The target was a cupin 2 conserved barrel domain-containing protein, or possibly one domain of it.

Target sequence: MTPLGPPPAPGGSVHLLRMAAGTRIGSHTHPSAEYVRLLVGELETGGRRVGAGTSWHTPAGCAQGPHVAISDVQLLTVRLGPMGAFAEGG

The binder was a nanobody of 117 residues, numbered sequentially rather than by an antibody scheme.

Starting sequence: QVQLVESGGGLVQPGGSLRLSCAASRSLYDFELLGWYRQAPGKERESVASHFIDFPPDYADSVKGRFTISRDNAKNTVYLQMNSLKPEDTAVYYCTTVDSEGYKFSWGQGTQVTVSS

A model of the two together, with the target as the first chain:
């Protein structure tokens, strides 16, 4: 995961996430709301196949994923508050 | 790279209203996110209202129904309408953006809101 921009201010973060084709991230939750934009490639998320230009929102505490990269992908992720620990099953 | 200047803060009695403004040095169409955060003394900065492009605004639970984020694209200005203010809303309020090129938070210098009898 490659952070973008200056060090995040308390309460928020922005990351550029790169996934090689075939990479999987299991279903998980975050304590803060997250907005995602798929910049490059094709991804399956929560059983839905999406392509570059697609954006989605996951409210705080709600499960998202699983994510599977169909191709190499780049995702912009914006979280509005603390990252918290990764939690399975959400 | 982007300059953000907040204004409209001040001292107000509980139950009162204020409208904060944030003037941006660039078109608001350049940004993935427009938002307001606040930081009370001794506390971490927290999201108050955020507007990610193509989604409805997201509000902290503590301000839902009382605060409204809005924008005037022609003036490159973001607003926060704050109604039914409570002492707990006392904080420095910061305007923030995430742009579509640098993908980083940019912050204003903040404007003080004080809610006190």
């Amino acid at each position: 995961m490659t952070p973008l921009g200056p060090p995040p201010a308390p309460g928020g973060s922005v990351h550029l996430l790169r996934m090689a084709a075939g990479t999987r991230i299991g279903s998980h939750t975050h304590p803060s709301a997250e907005y995602v934009r798929l910049l490059v490639g094709e991804l399956e998320t929560g059983g839905r196949r999406v392509g570059a230009g697609t954006s989605w929102h996951t409210p705080a505490g709600c499960a998202q994923g699983p994510h599977v990269a169909i191709s190499d992908v780049q995702l912009l992720t914006v979280r509005l508050g603390p990252m918290g620990a990764f939690a399975e099953g959400g | 790279q982007v300059q953000l200047v907040e204004s409209g803060g001040g001292l107000v009695q509980p139950g009162g209203s204020l409208r904060l403004s944030c003037a941006a040095s660039r078109s608001l169409y350049d940004f993935e996110l427009l938002g307001w955060y606040r930081q009370a003394p001794g506390k971490e900065r927290e999201s108050v209202a955020s507007h990610f492009i193509d989604f409805p605004p997201d509000y902290a639970d503590s301000v839902k129904g009382r605060f409204t984020i809005s924008r005037d694209n022609a003036k490159n200005t973001v607003y926060l309408q704050m109604n039914s203010l409570k002492p707990e809303d006392t904080a420095v309020y910061y305007c923030t953006t995430v742009d579509s090129e640098g993908y980083k938070f940019s912050w204003g210098q903040g404007t003080q809101v004080t809610v006190s009898s």

The site was a surface of strands and adjoining loops, where the target's hydrophobic Val14, Leu76, Val78 and Leu80 accompanied Tyr35, Arg37 and the stretch from Ser55 to His57. The nanobody met it with all three CDR loops and framework Tyr37. All structures and outcomes were computed, not measured, with each mutation judged by a structure prediction model's interface score.

## Design 1: Phe55Thr + Gly102Asp

Phe55Thr + Gly102Asp was inferior to the starting design by the score. In CDR2, Phe55 had packed against target Tyr35, Ser55, Trp56 and His57, while Gly102 in CDR3 only grazed target Leu4. The mutant could not be placed reliably. Threonine may have covered too little of the aromatic patch, although the new aspartate could also have been responsible.

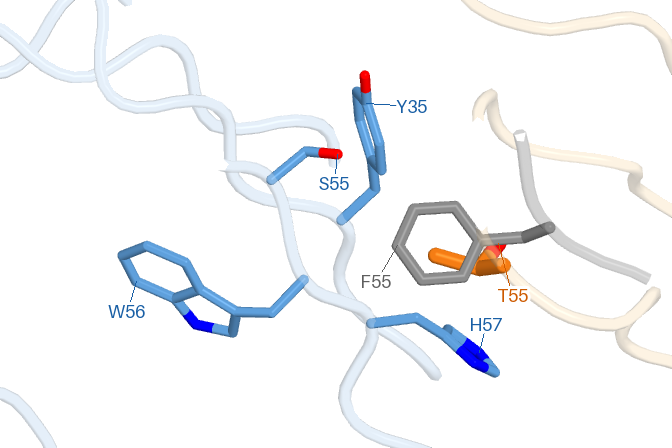
Phe55Thr beside target Tyr35, Ser55, Trp56 and His57, with the old side chain gray, the new one orange and the target blue. Throughout, dashed lines are the polar contacts of just the one model drawn; only those that persist from model to model count as bonds in the text.

## Design 2: Leu33Ser + Phe52Arg

Leu33Ser + Phe52Arg gave a predicted loss. Leu33 in CDR1 had lightly touched target Val78 and Leu80, and Phe52 in CDR2 had rested on target Tyr35 and Val78. No dependable pose emerged, but both mutations brought polar groups to a largely hydrophobic surface, a plausible cost.

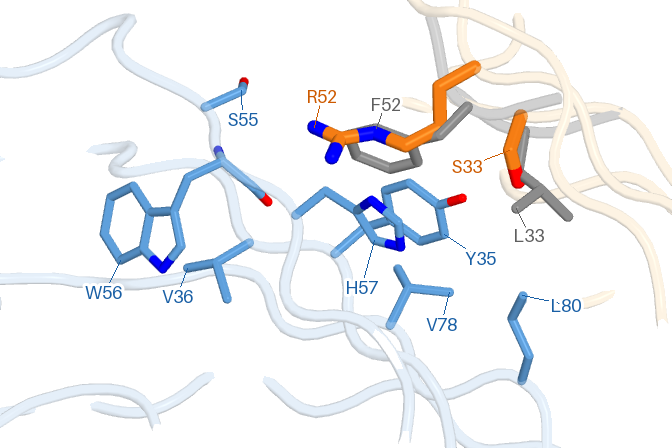
Leu33Ser + Phe52Arg, overlaid on the parent's pose, near target Tyr35, Val78 and Leu80.

## Design 3: Ser50Glu

Ser50Glu left predicted affinity essentially unchanged and was not kept. In CDR2, Ser50 had contacted target Leu80, and glutamate also reached target Val78. The pose shifted, with gains and losses that may have cancelled. For example, binder Leu33 gained packing on target Val14 while binder Val98 lost it.

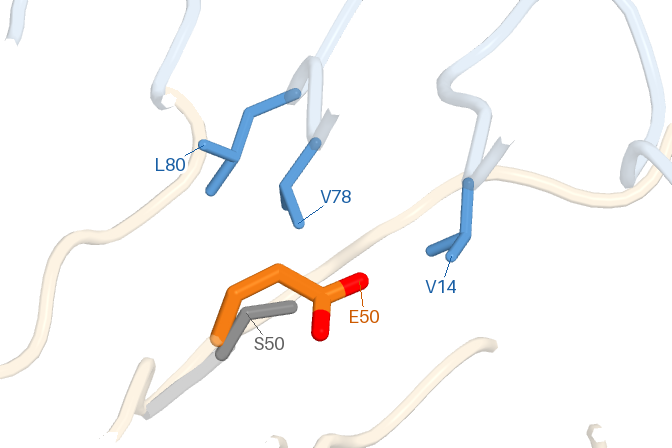
Ser50Glu near target Val14, Val78 and Leu80, with the parent overlaid on the new pose.

## Design 4: Phe105Glu

Predicted affinity was lower with Phe105Glu. The CDR3 phenylalanine had lain across target Gly12, Ser13 and Val14, and the mutant's placement was uncertain. A flat ring can cover backbone and small side chains, whereas a carboxylate is costly to bury without a partner, which probably explained the loss.

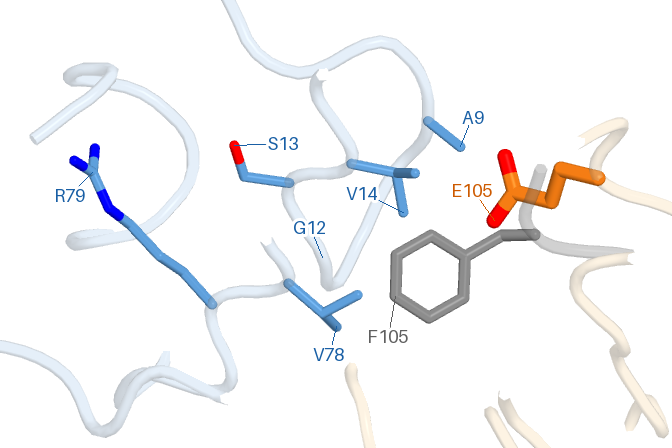
Phe105Glu near target Gly12, Ser13 and Val14.

## Design 5: Tyr103Phe + Phe105Leu

Tyr103Phe + Phe105Leu was inferior by the score. Tyr103 in CDR3 had packed on target Leu4, Leu39 and Leu76, and Phe105 on the stretch from target Gly12 to Val14. Although both replacements were hydrophobic, the model found no convincing pose. The missing hydroxyl at 103, the missing ring at 105, or both could have mattered.

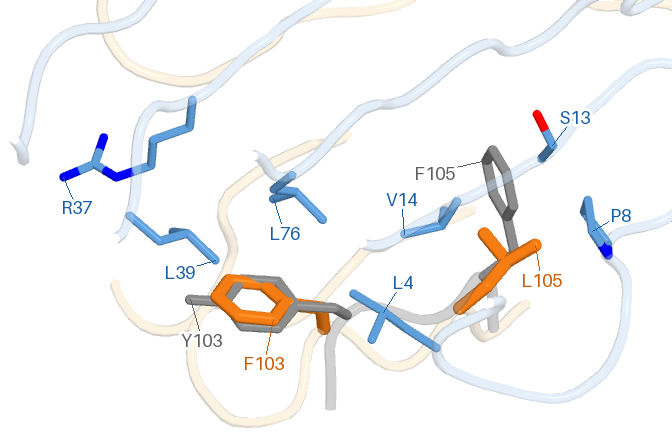
Tyr103Phe + Phe105Leu near target Leu4, Val14, Leu39 and Leu76.

## Design 6: Val98Ile + Phe105His

A predicted loss followed Val98Ile + Phe105His. Both original CDR3 residues had contacted target Val14, and the new contacts could not be established. Isoleucine may have crowded this spot, or histidine may have been too polar for it.

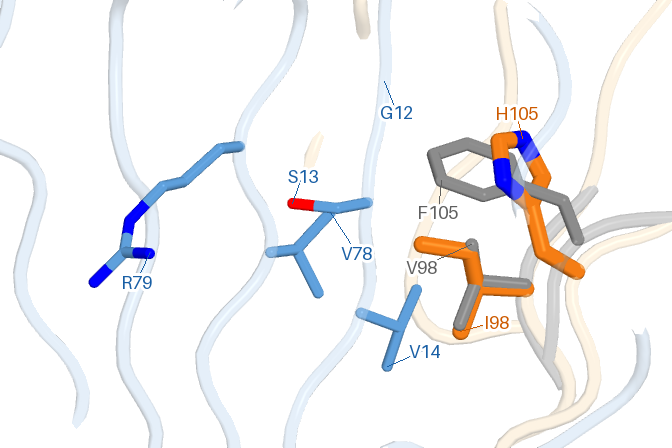
Val98Ile + Phe105His, overlaid on the parent's pose, near target Gly12, Ser13, Val14 and Val78.

## Design 7: Phe52Leu + Val98Ile

Phe52Leu + Val98Ile had lower predicted affinity. The mutations altered the side chains facing target Tyr35 and Val78 (position 52) and Val14 (position 98), and left no reliable pose. Hydrophobic character was preserved, so shape seemed to matter at one or both positions.

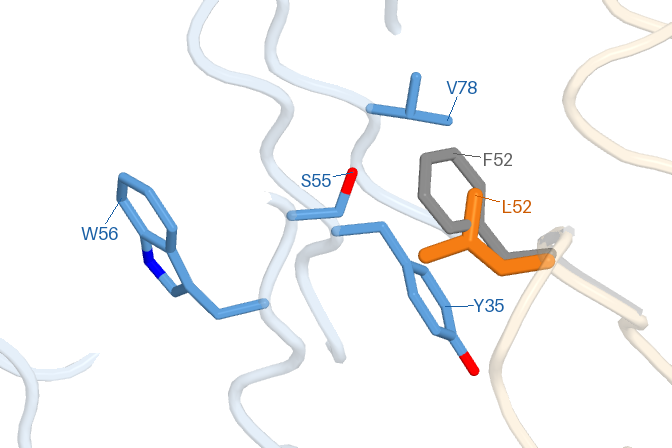
Phe52Leu, overlaid on the parent's pose, near target Tyr35 and Val78.

## Design 8: Glu32Tyr

Glu32Tyr was superior by the score and became the parent. In CDR1, Glu32 had formed a salt bridge with target Arg37 and packed on it and Leu76. Tyrosine kept both packing contacts and hydrogen-bonded to the arginine instead. Binder Leu33 also gained packing on target Leu80, and binder Ile53 on target Arg37. A ring probably suited the leucine and the arginine's aliphatic stem well enough to outweigh the lost charge pair.

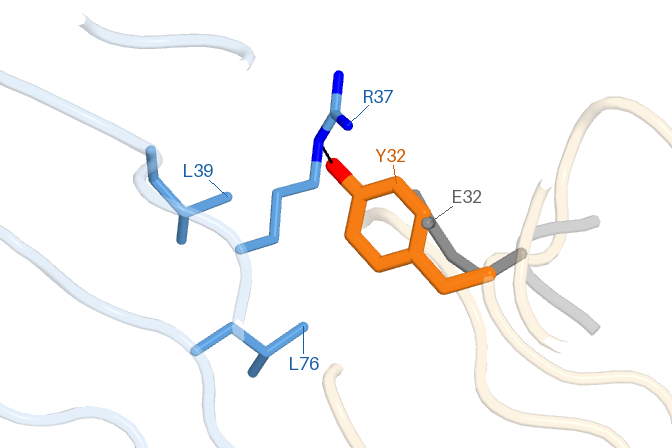
Glu32Tyr beside target Arg37, Leu39 and Leu76.

## Design 9: Tyr103Arg

Tyr103Arg produced a predicted loss against the new parent. Tyrosine had packed on target Leu39 and Leu76, whereas arginine lay on target Leu16, close to the positive Arg18. Repulsion and lost packing probably outweighed a new salt bridge between binder Asp54 and target Arg37.

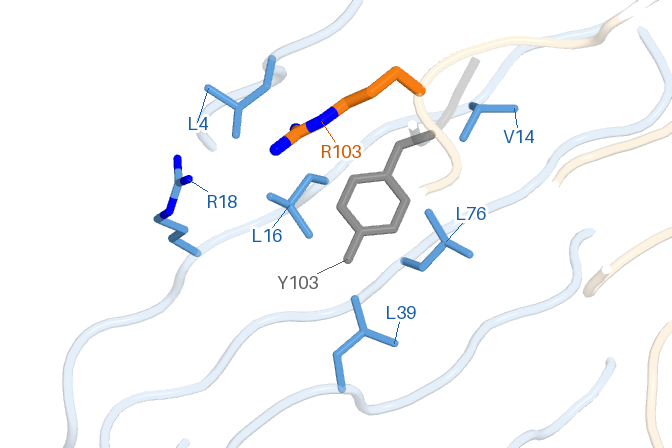
Tyr103Arg among target Leu16, Arg18, Leu39 and Leu76.

## Design 10: Asp58Val + Phe105Thr

Asp58Val + Phe105Thr was inferior to the parent by the score. Asp58 in CDR2 had contacted target Leu80 and Met83, and valine retained only Leu80. The nanobody adopted a different pose, in which Thr105 merely brushed target Gly5 and Pro6. Losing the ring that had covered target Gly12 to Val14 may have released CDR3, though neither mutation was tested alone.

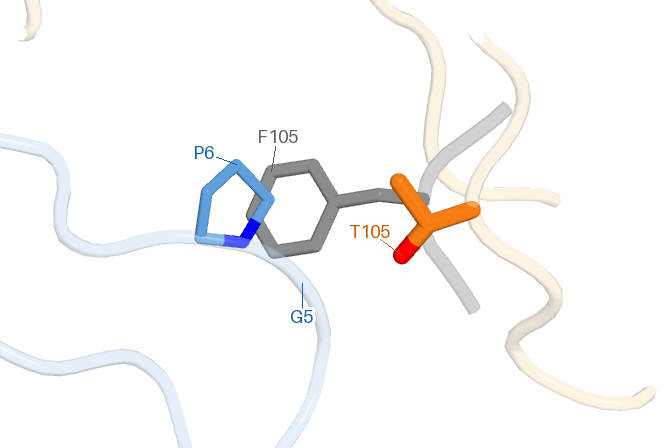
Phe105Thr near target Gly5 and Pro6, with the parent overlaid on the new pose.

## Design 11: Phe55Leu + Tyr103Val

Phe55Leu + Tyr103Val gave a predicted gain, and both mutations were carried forward. Leu55 kept the contacts with target Tyr35, Ser55 and Trp56 but not His57. Val103 packed on target Val14 instead of Leu39 and Leu76. Binder Leu33 moved from target Leu80 to Tyr35, which also gained packing and a hydrogen bond from binder Ser50. The smaller side chains may together have allowed a closer fit around that tyrosine.

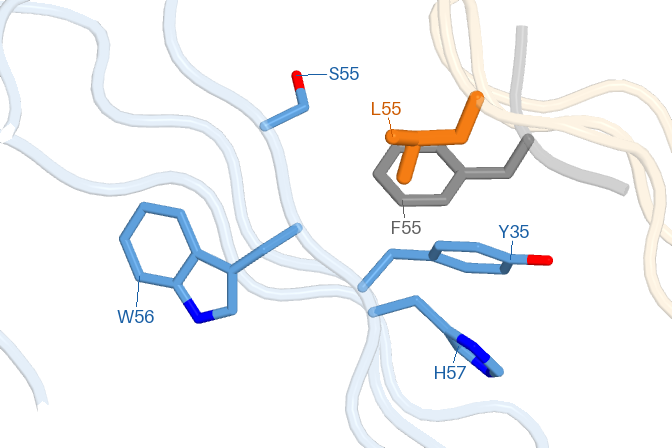
Phe55Leu beside target Tyr35, Ser55, Trp56 and His57.

## Design 12: Val98Ser

Predicted affinity was much lower with Val98Ser. Valine had packed between target Val14 and Val78, while serine hardly reached either. This single mutation suggested that a small hydrophobic contact was central to the interface.

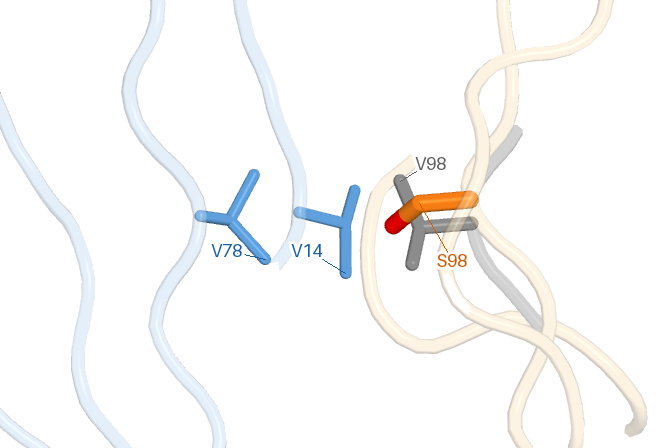
Val98Ser beside target Val14 and Val78.

## Design 13: Asp54Gln + Asp58Leu

Asp54Gln + Asp58Leu caused a large predicted loss. In the parent's CDR2, Asp54 had hydrogen-bonded to target Ser55, and Asp58 had rested against target His57. The mutant had no trustworthy pose. Removing both carboxylates may have disrupted polar contacts or the loop's conformation.

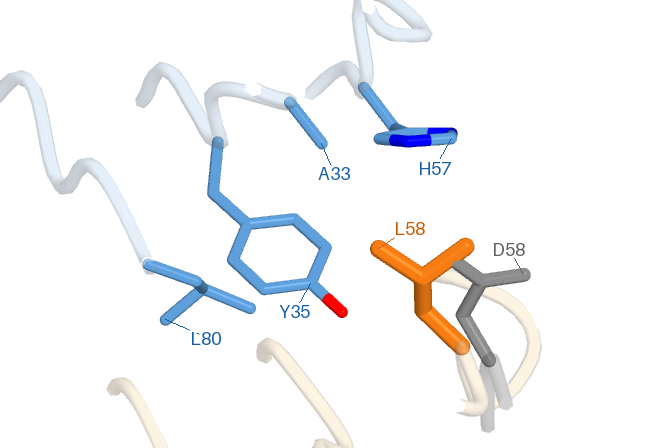
Asp58Leu near target Tyr35, His57 and Leu80.

## Design 14: Asp58Gly

Asp58Gly was inferior by the score. Glycine gave up the packing on target His57 and only skimmed target Tyr35, and binder Val98 lost contact with target Val78. A side chain at 58 apparently helped to seat the nanobody, and glycine may also have loosened the backbone.

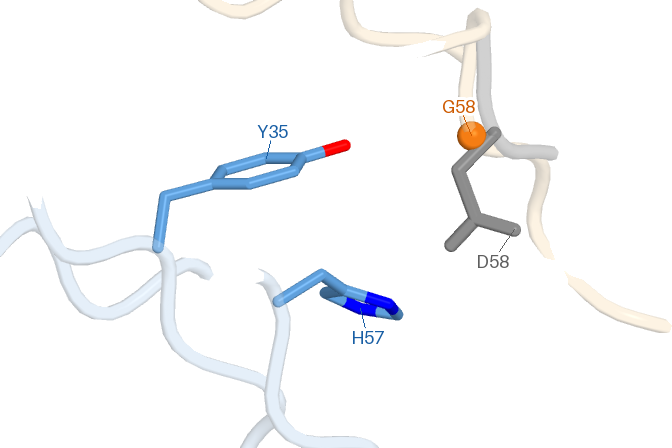
Asp58Gly near target Tyr35 and His57.

## Design 15: Ile53Leu + Asp58Glu + Val103Gln

Ile53Leu + Asp58Glu + Val103Gln had higher predicted affinity and replaced the parent. Leu53 in CDR2 packed on target Arg37, as isoleucine had. The longer Glu58 kept target His57 and added Tyr35, while Gln103 exchanged packing on target Val14 for glancing contacts with Val14 and Leu16. Glutamate's reach was a plausible contributor, but the gain could be credited only to the set.

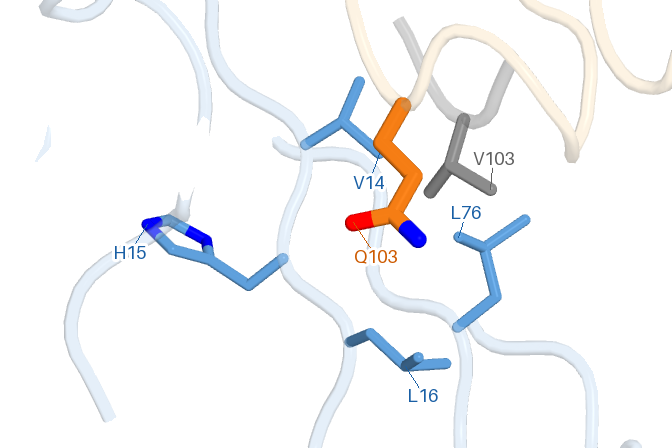
Val103Gln near target Val14 and Leu16.

## Design 16: Tyr32Arg + Pro56Thr + Phe105Glu

Tyr32Arg + Pro56Thr + Phe105Glu was far inferior by the score. Tyr32 had packed on target Leu76, Pro56 in CDR2 had grazed target Tyr35, and Phe105 now covered target Val78 as well as Gly12 to Val14. The mutant's pose was unresolved. Phe105Glu had already been unfavorable alone, and Arg32 may have added repulsion from target Arg37.

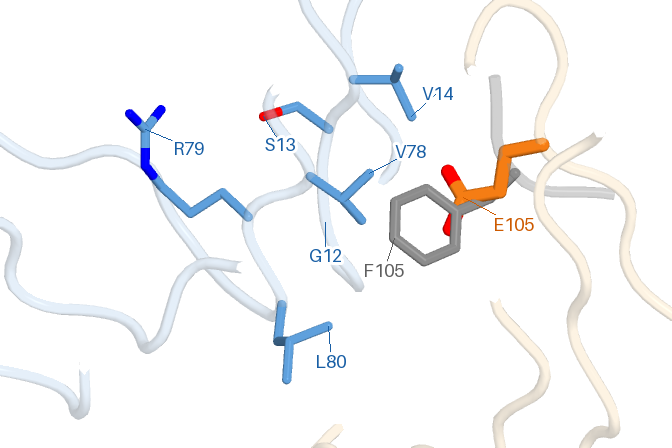
Phe105Glu, overlaid on the parent's pose, near target Gly12, Ser13, Val14 and Val78.

## Design 17: Phe52Tyr + Gln103Tyr + Phe105Tyr

A large predicted loss accompanied Phe52Tyr + Gln103Tyr + Phe105Tyr. Phe52 had packed on target Tyr35, Arg37, Ser55 and Val78, Phe105 had shared Val78, and Gln103 had made only light contacts. No reliable pose was obtained. The closely packed rings may have had no room for hydroxyls, or tyrosine at 103 may no longer have fitted.

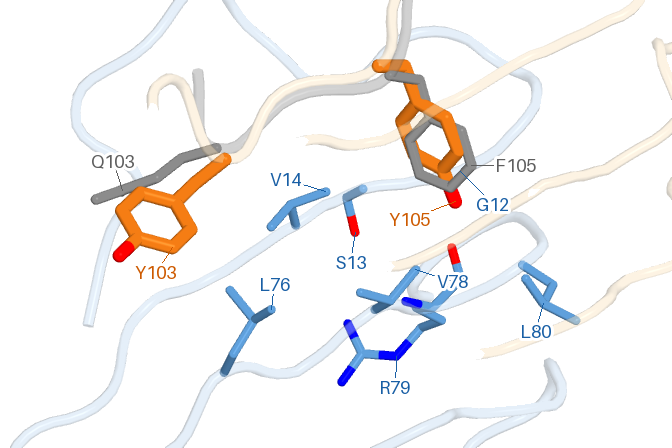
Gln103Tyr + Phe105Tyr, overlaid on the parent's pose, near target Val14, Leu76 and Val78.

## The final design

Design 15 was the best overall, carrying Glu32Tyr + Ile53Leu + Phe55Leu + Asp58Glu + Tyr103Gln relative to the start. It was far superior to the starting design by the score, and its interface was predicted with moderate confidence.

Final sequence: QVQLVESGGGLVQPGGSLRLSCAASRSLYDFYLLGWYRQAPGKERESVASHFLDLPPEYADSVKGRFTISRDNAKNTVYLQMNSLKPEDTAVYYCTTVDSEGQKFSWGQGTQVTVSS

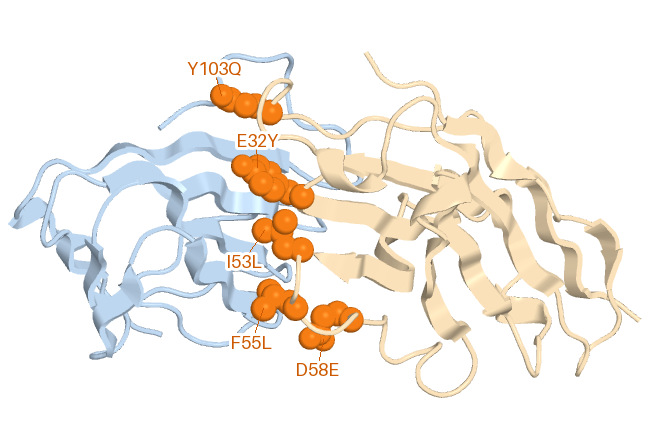
The final complex, with the target pale blue, the nanobody pale orange and side chains that differ from the start as orange spheres.

## What the target wanted

The predictions favored hydrophobic cover over target Val14 and Val78, supplied by binder Val98 and Phe105. Single polar replacements supported both choices, and every design that altered either residue gave a predicted loss.

Around target Tyr35, they favored phenylalanine at binder position 52, leucine at 55 and an acidic side chain at 58 reaching target His57, although much of this evidence came from combined mutations. Binder Leu33 and Ser50 completed that patch, and framework Tyr37 held target Gly11 and Leu80. Near target Arg37 and Leu76, tyrosine at binder position 32 was preferred to a salt-bridging glutamate, with Leu53 packing on the arginine. Position 103 did not need a ring.

The changes to avoid, by these predictions, were polar or charged groups at binder positions 98 and 105, loss of the side chain at 58, and a positive charge at 103 near target Arg18.